Mutating a helical minibinder against a DUF2218 domain-containing protein

The site on this alphaproteobacterial DUF2218 domain-containing protein posed a mixed chemical problem. Its helices and adjoining loop presented arginines, histidines and a lysine alongside acidic groups and phenylalanines, so a binder had to accommodate charges and nonpolar rings on the same surface. All structures and binding effects described here came from computation rather than experiment.

Target sequence: MKSEAHIETPKSERYLKQLCKHFQHKVPADYDDQSGWVELPMGRAELLANGSSLTLSLTAQTSEQLEQMQDVVQRHLERFAFREDLDITWKPEPSQ

Starting 87-residue minibinder: QQRRRRFDRLLRRILRFYYEEIRREFRGNPDAELLIREIFELEFRAVRRAAARAMNEEEEDEELERFNEQLSELLLAFEEYVRQQQQ

Here is the predicted structure of the unmutated complex.
């Protein structure tokens, strides 16, 4: 089960770092300036930043776990992005 | 004056996110929830005092970023403290 959000923001690299660094205290995670990943108990998040957008790609085994992934990642991103109103829309991706 | 309203709105927005996170993290442990809320309220008052000296919007935003980072670090440390007390 996979979903993706593409978020327009001038602070994409900052948010990527903040998200990955936060979770790194609790779970496996790593990042550089433009990409990162986080392994949560309910699934995996992959992040890509290009200076003007942040792409979040979530993978989980079940729909319920995918919804939990979406909620966790979105809540934390909104906390870091307190100065903006990000448009976070999750779109399903077909698995291969 | 309008700058002050913006600062207060953003500050309350940060606190709302953290209060919702506290409720999730400490569900079933009301004593811990109460304690971390009181610690966050002290930080809230401190950041308002610091921001009163800010000369412009950029300086206010620096205080908000620092406050957000402080709350994040306090929450992480407090979660660890509570976990250790449950041994």

The binder met the target through its first and third helices. Each step mutated the best design so far and was compared with it.

1. E65H left predicted affinity essentially unchanged and was not kept. In the binder's third helix, E65 had packed on target F82 and formed a salt bridge with target R83. Histidine preserved the packing but lost the bridge, and binder L10 lost contact with R83, suggesting that these R83 contacts were dispensable in the starting design.

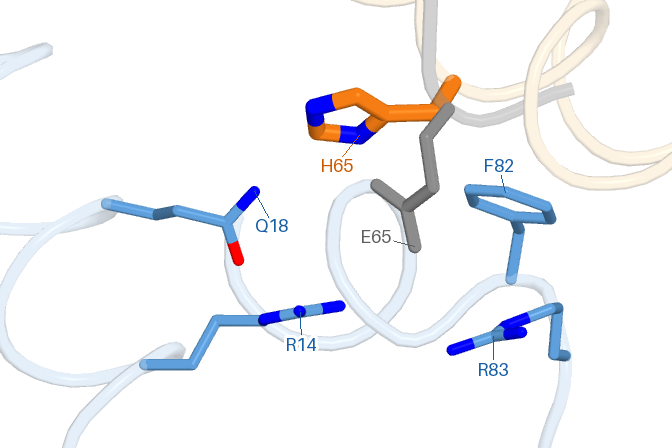
E65H near target R14, Q18, F82 and R83, with the old side chain gray, the new one orange and target residues blue. These views use one predicted model apiece and draw its polar contacts as dashes; only those that persist from model to model count as bonds in the text.

2. R13P was predicted to bind far more weakly. From the first helix, R13 had hydrogen-bonded to the target backbone at F82 and E84, packed on F82 and paired with D85. The variant could not be placed reliably. Proline offers neither arginine's charge nor its hydrogen-bond donors, and may also have distorted the helix.

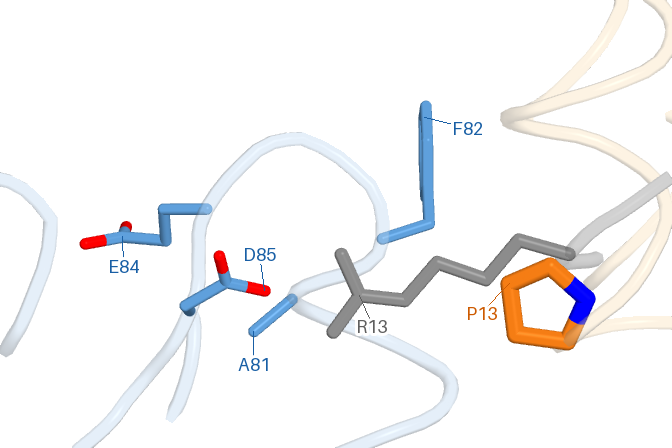
R13P beside target A81, F82, E84 and D85.

3. With E21R/E79H, predicted affinity decreased sharply. Binder E21, in the first helix, had paired with target R75, and binder E79, in the third, with target K26. No dependable binding geometry emerged. Removing acids opposite these basic residues was a plausible cause, although the mutations could not be judged separately.

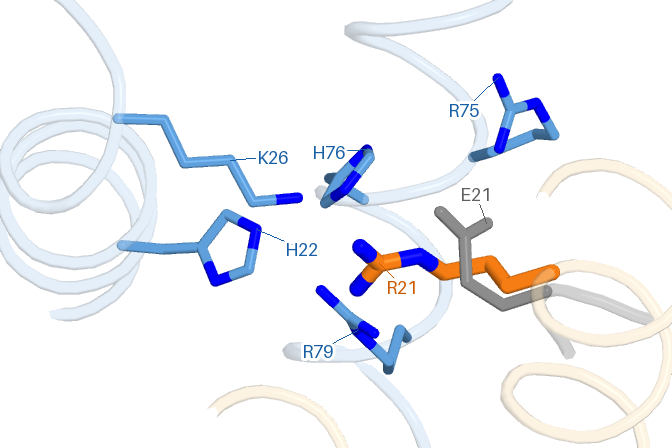
E21R, laid onto the earlier design's pose, with target H22, K26, R75, H76 and R79.

4. L64F was expected to be a weaker binder. L64, in the third helix, had packed against target F82. The variant's position on the target was uncertain, but the larger, rigid ring may have fitted poorly in the space occupied by leucine.

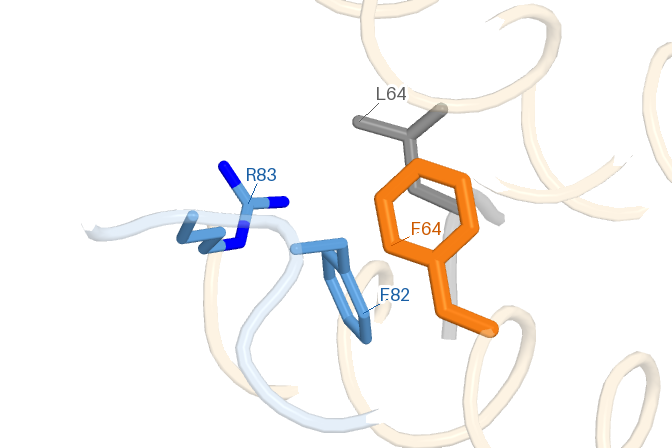
L64F next to target F82 and R83.

5. L10K/E21M was predicted to destabilize the complex. In the first helix, L10 had rested on target R83 and E21 had paired with target R75. The model gave no trustworthy arrangement, and either a new positive charge near R83 or the missing acid near R75 could have contributed.

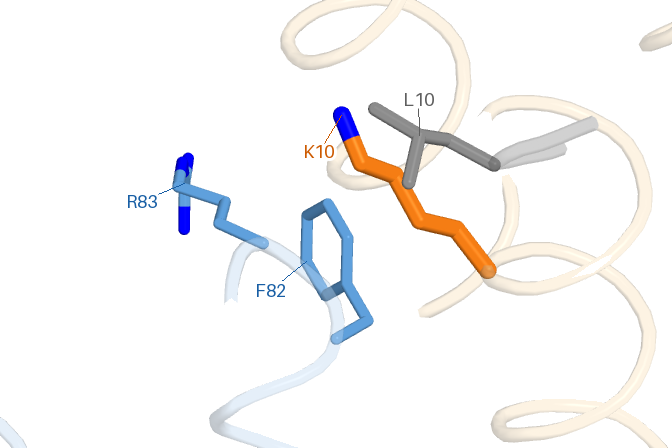
L10K with target F82 and R83.

6. R13I decreased predicted affinity, and its binding mode was unresolved. Isoleucine could supply nonpolar surface, but could not replace arginine's bonds to the target loop backbone and D85. Together with R13P, this suggested that the polar end of arginine mattered.

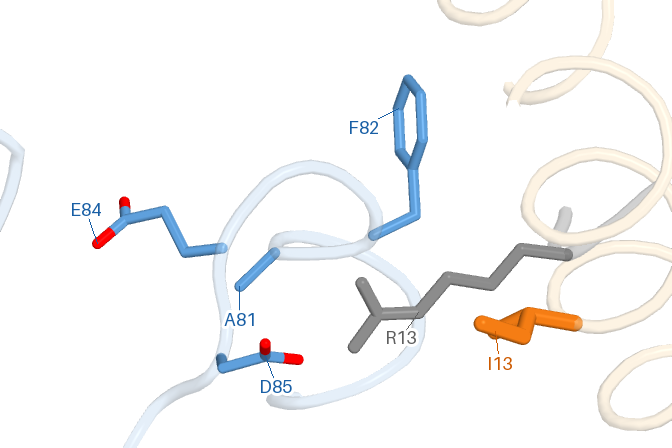
R13I alongside target A81, F82, E84 and D85.

7. I14L was predicted to bind much more tightly and became the best design so far. This first-helix position packed on target F82 before and after mutation. Binder L10 now also reached F82, while binder R6 came near the like charge of target R83. Leucine favors helices more than isoleucine does and may have fitted better around the ring, though the contacts hardly explained so large a gain.

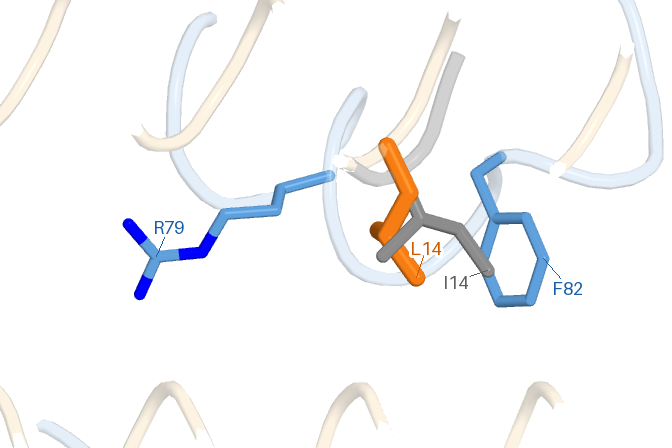
I14L by target R79 and F82.

8. E21L, made on the L14 design, was expected to be a much weaker binder and could not be positioned with confidence. Leucine cannot form the salt bridge that E21 had made with target R75. As the first mutation of this position alone, it supported a role for the glutamate.

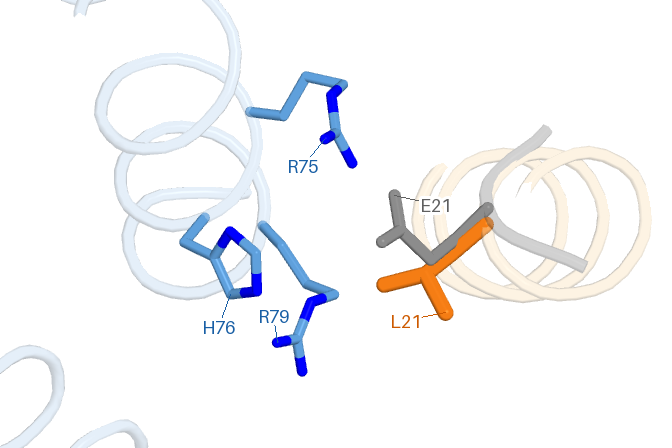
E21L facing target R75, H76 and R79.

9. Y18K was predicted to destabilize the complex severely. Y18, in the first helix, had packed on and hydrogen-bonded to target R79. The variant's placement was unreliable, but exchanging an aromatic ring for a positive charge beside arginine probably removed favorable packing and added repulsion.

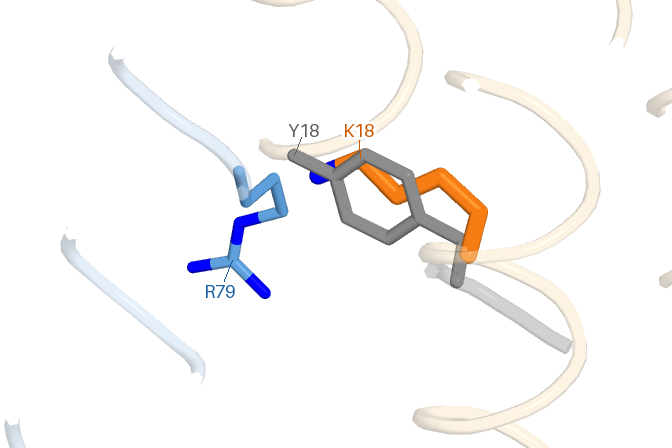
Y18K and target R79.

10. For E20D/E65D, predicted affinity fell steeply. Binder position 20, in the first helix, made no persistent target contact in either form. In the L14 design, E65 had formed salt bridges with target R14 and R83 and packed on F82 and R83. D65 retained only the R83 bridge, while binder F17 gained packing on F82. The lost contacts or aspartate's poorer helix propensity could have mattered, but neither mutation was isolated.

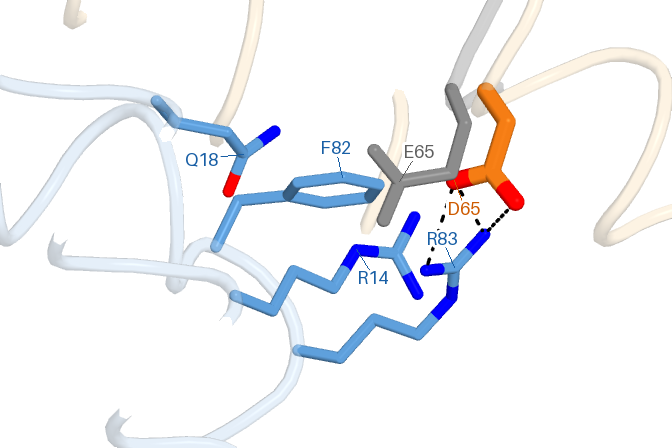
E65D among target R14, Q18, F82 and R83.

11. E21D was predicted to bind much more weakly. Aspartate kept the salt bridge to target R75 and added one to R79, but binder R13 lost its hydrogen bond to the backbone of target E84. Negative charge alone therefore appeared insufficient, perhaps because the shorter side chain shifted the helix against the target.

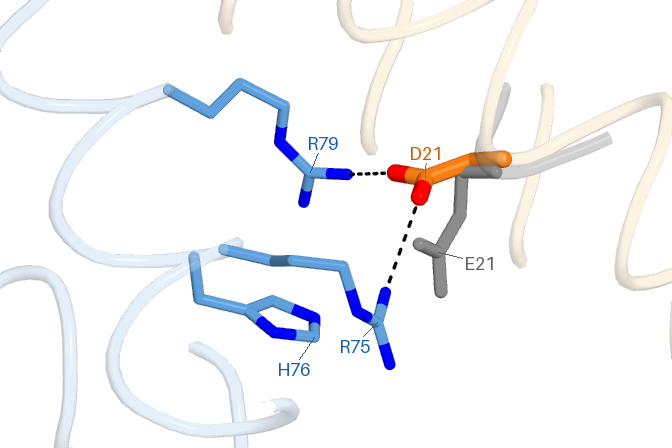
E21D opposite target R75, H76 and R79.

12. Y18E caused a large decrease in predicted affinity. Despite its complementary charge, glutamate did not take over tyrosine's hold on target R79 and made no lasting target contact. Binder N68 and S72 gained hydrogen bonds to R79, while binder L76 lost packing on target H22. The new bonds apparently could not substitute for the tyrosine.

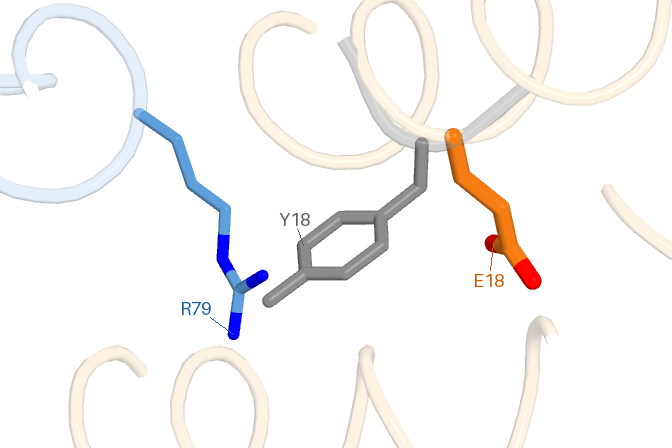
Y18E near target R79.

13. L64A was expected to be a far weaker binder, with no well-defined bound arrangement. Alanine was probably too short to reproduce leucine's packing on target F82. Since phenylalanine had also been unfavorable, the position seemed to suit an aliphatic side chain of intermediate size.

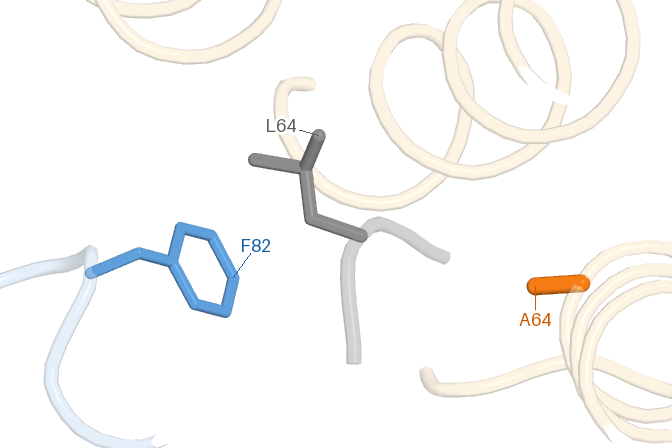
L64A, overlaid on the earlier design's pose, beside target F82.

14. E65D/S72D was predicted to stabilize the complex and became the best design so far. In the third helix, D72 preserved serine's hydrogen bond to target H22, added packing on H22 and F80, and formed a salt bridge with R79. D65 lost the glutamate's packing but, unlike in step 10, stayed paired with R14 as well as R83. Binder F17 again gained contact with target F82. The acid near R79 offered a plausible explanation, although the improvement could be assigned only to the pair.

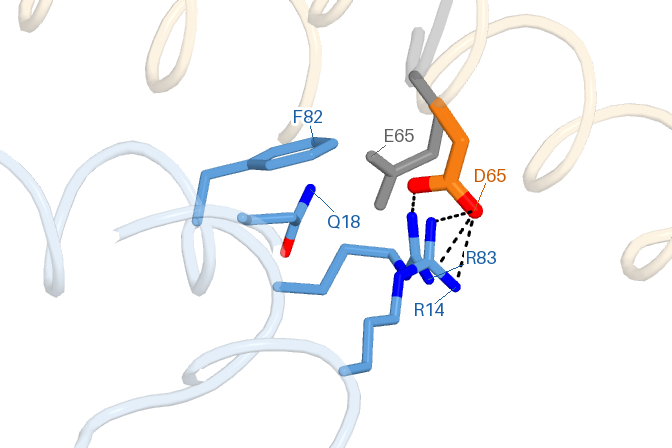
E65D with target R14, Q18, F82 and R83.

15. D72E, introduced into the L14/D65/D72 design, decreased predicted affinity. Glutamate made the same kinds of contact with target H22, R79 and F80. However, binder Y18 lost its hydrogen bond to R79, N68 lost its bond to the R79 backbone, and L76 no longer packed on H22. The extra methylene seemed to preserve the local interactions at its neighbors' expense.

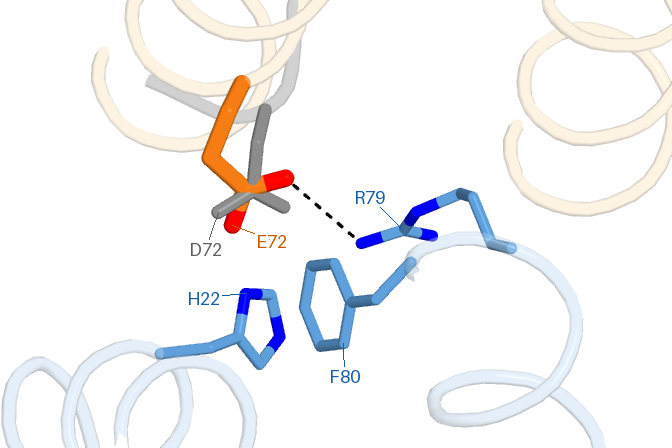
D72E amid target H22, R79 and F80.

16. F17R was predicted to bind more weakly. From the first helix, F17 had packed on target E78, R79 and F82. Arginine kept only the R79 packing and hydrogen-bonded to the E78 backbone, while binder N68 lost its bond to the R79 backbone. A long, positive side chain was probably a poor replacement for a ring beside R79.

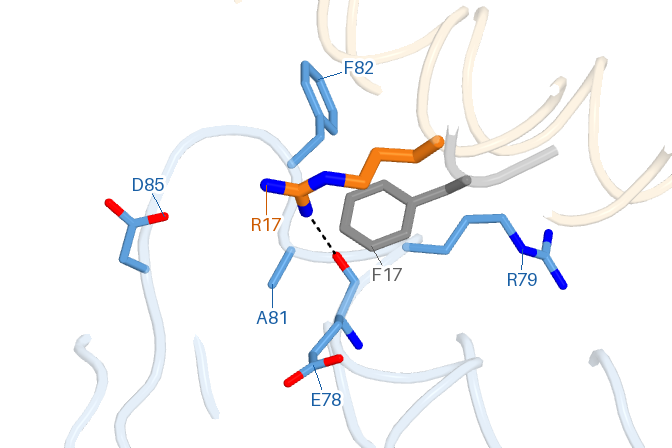
F17R near target E78, R79, A81, F82 and D85.

17. F17H increased predicted affinity and became the best design so far. Histidine remained against target E78 and R79 but no longer touched F82, and binder D65 gained packing on target R14. Because arginine had also lost the F82 contact, the difference between them may have lain in histidine's compact, polar ring, which could lie against charged residues without a permanent positive charge.

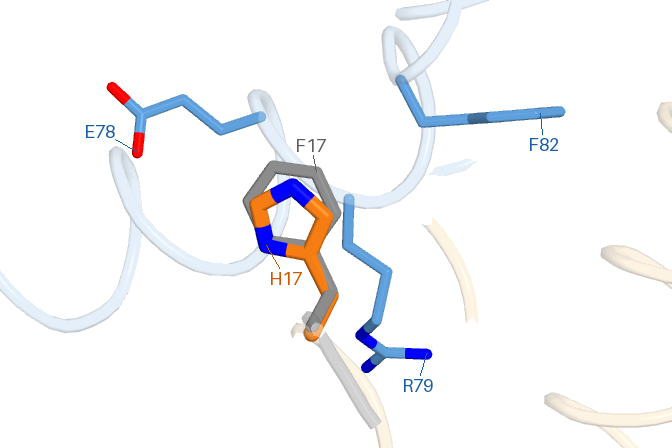
F17H beside target E78, R79 and F82.

18. Y18L, made on the H17 design, was predicted to destabilize the complex greatly. Leucine only grazed target R79 and could not hydrogen-bond to it. Binder N68 also lost its bond to the R79 backbone, although binder L10 gained packing on target F82. With basic, acidic and aliphatic replacements all unfavorable, tyrosine's combination of ring and hydroxyl appeared important.

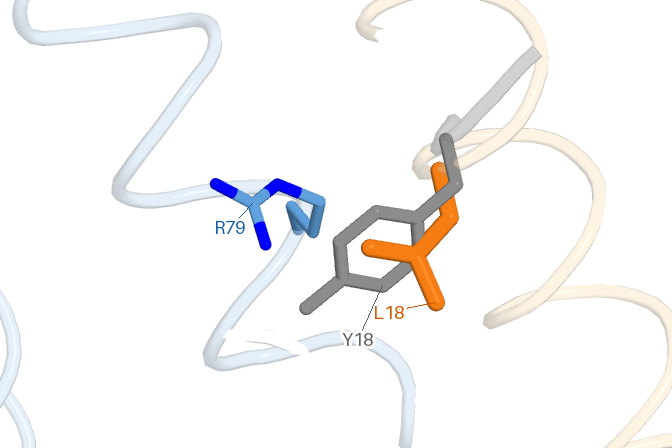
Y18L next to target R79.

The best design overall came from step 17 and carried I14L/F17H/E65D/S72D. It was predicted to bind far more tightly than the starting design, and its interface was modelled with confidence.

Final sequence: QQRRRRFDRLLRRLLRHYYEEIRREFRGNPDAELLIREIFELEFRAVRRAAARAMNEEEEDEELDRFNEQLDELLLAFEEYVRQQQQ

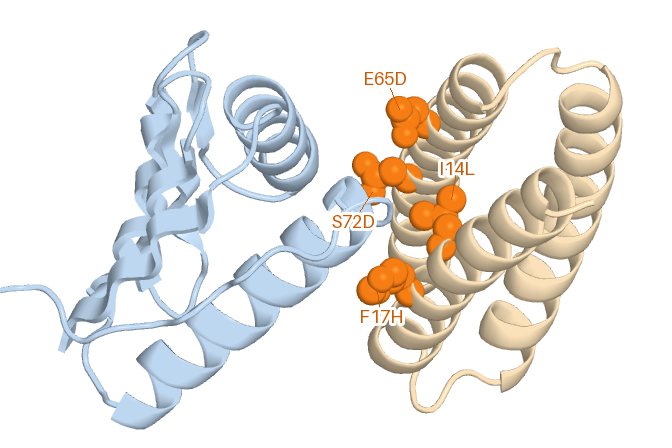
The final complex, with the target pale blue, the binder pale orange and side chains differing from the start as orange spheres.

The predictions favored a binder organized around target F82 and R79. F82 was best served by leucines at binder positions 14 and 64, with R13 securing the loop backbone and target D85. R79 favored tyrosine at binder position 18, a compact polar ring at 17 and aspartate rather than glutamate at 72, with N68 bonding to its backbone. Binder E21 supplied an acid of suitable length for target R75. Binder D61, D65 and E79 met the other basic residues and L76 packed on target H22, H25 and K26, although their individual contributions were not established.

The predictions disfavored replacing binder R13, Y18 or E21, enlarging or shrinking L64, and placing positive side chains beside target R79. They favored matching side-chain length and shape as well as charge, since even a new salt bridge could accompany weaker predicted binding when neighboring contacts were lost.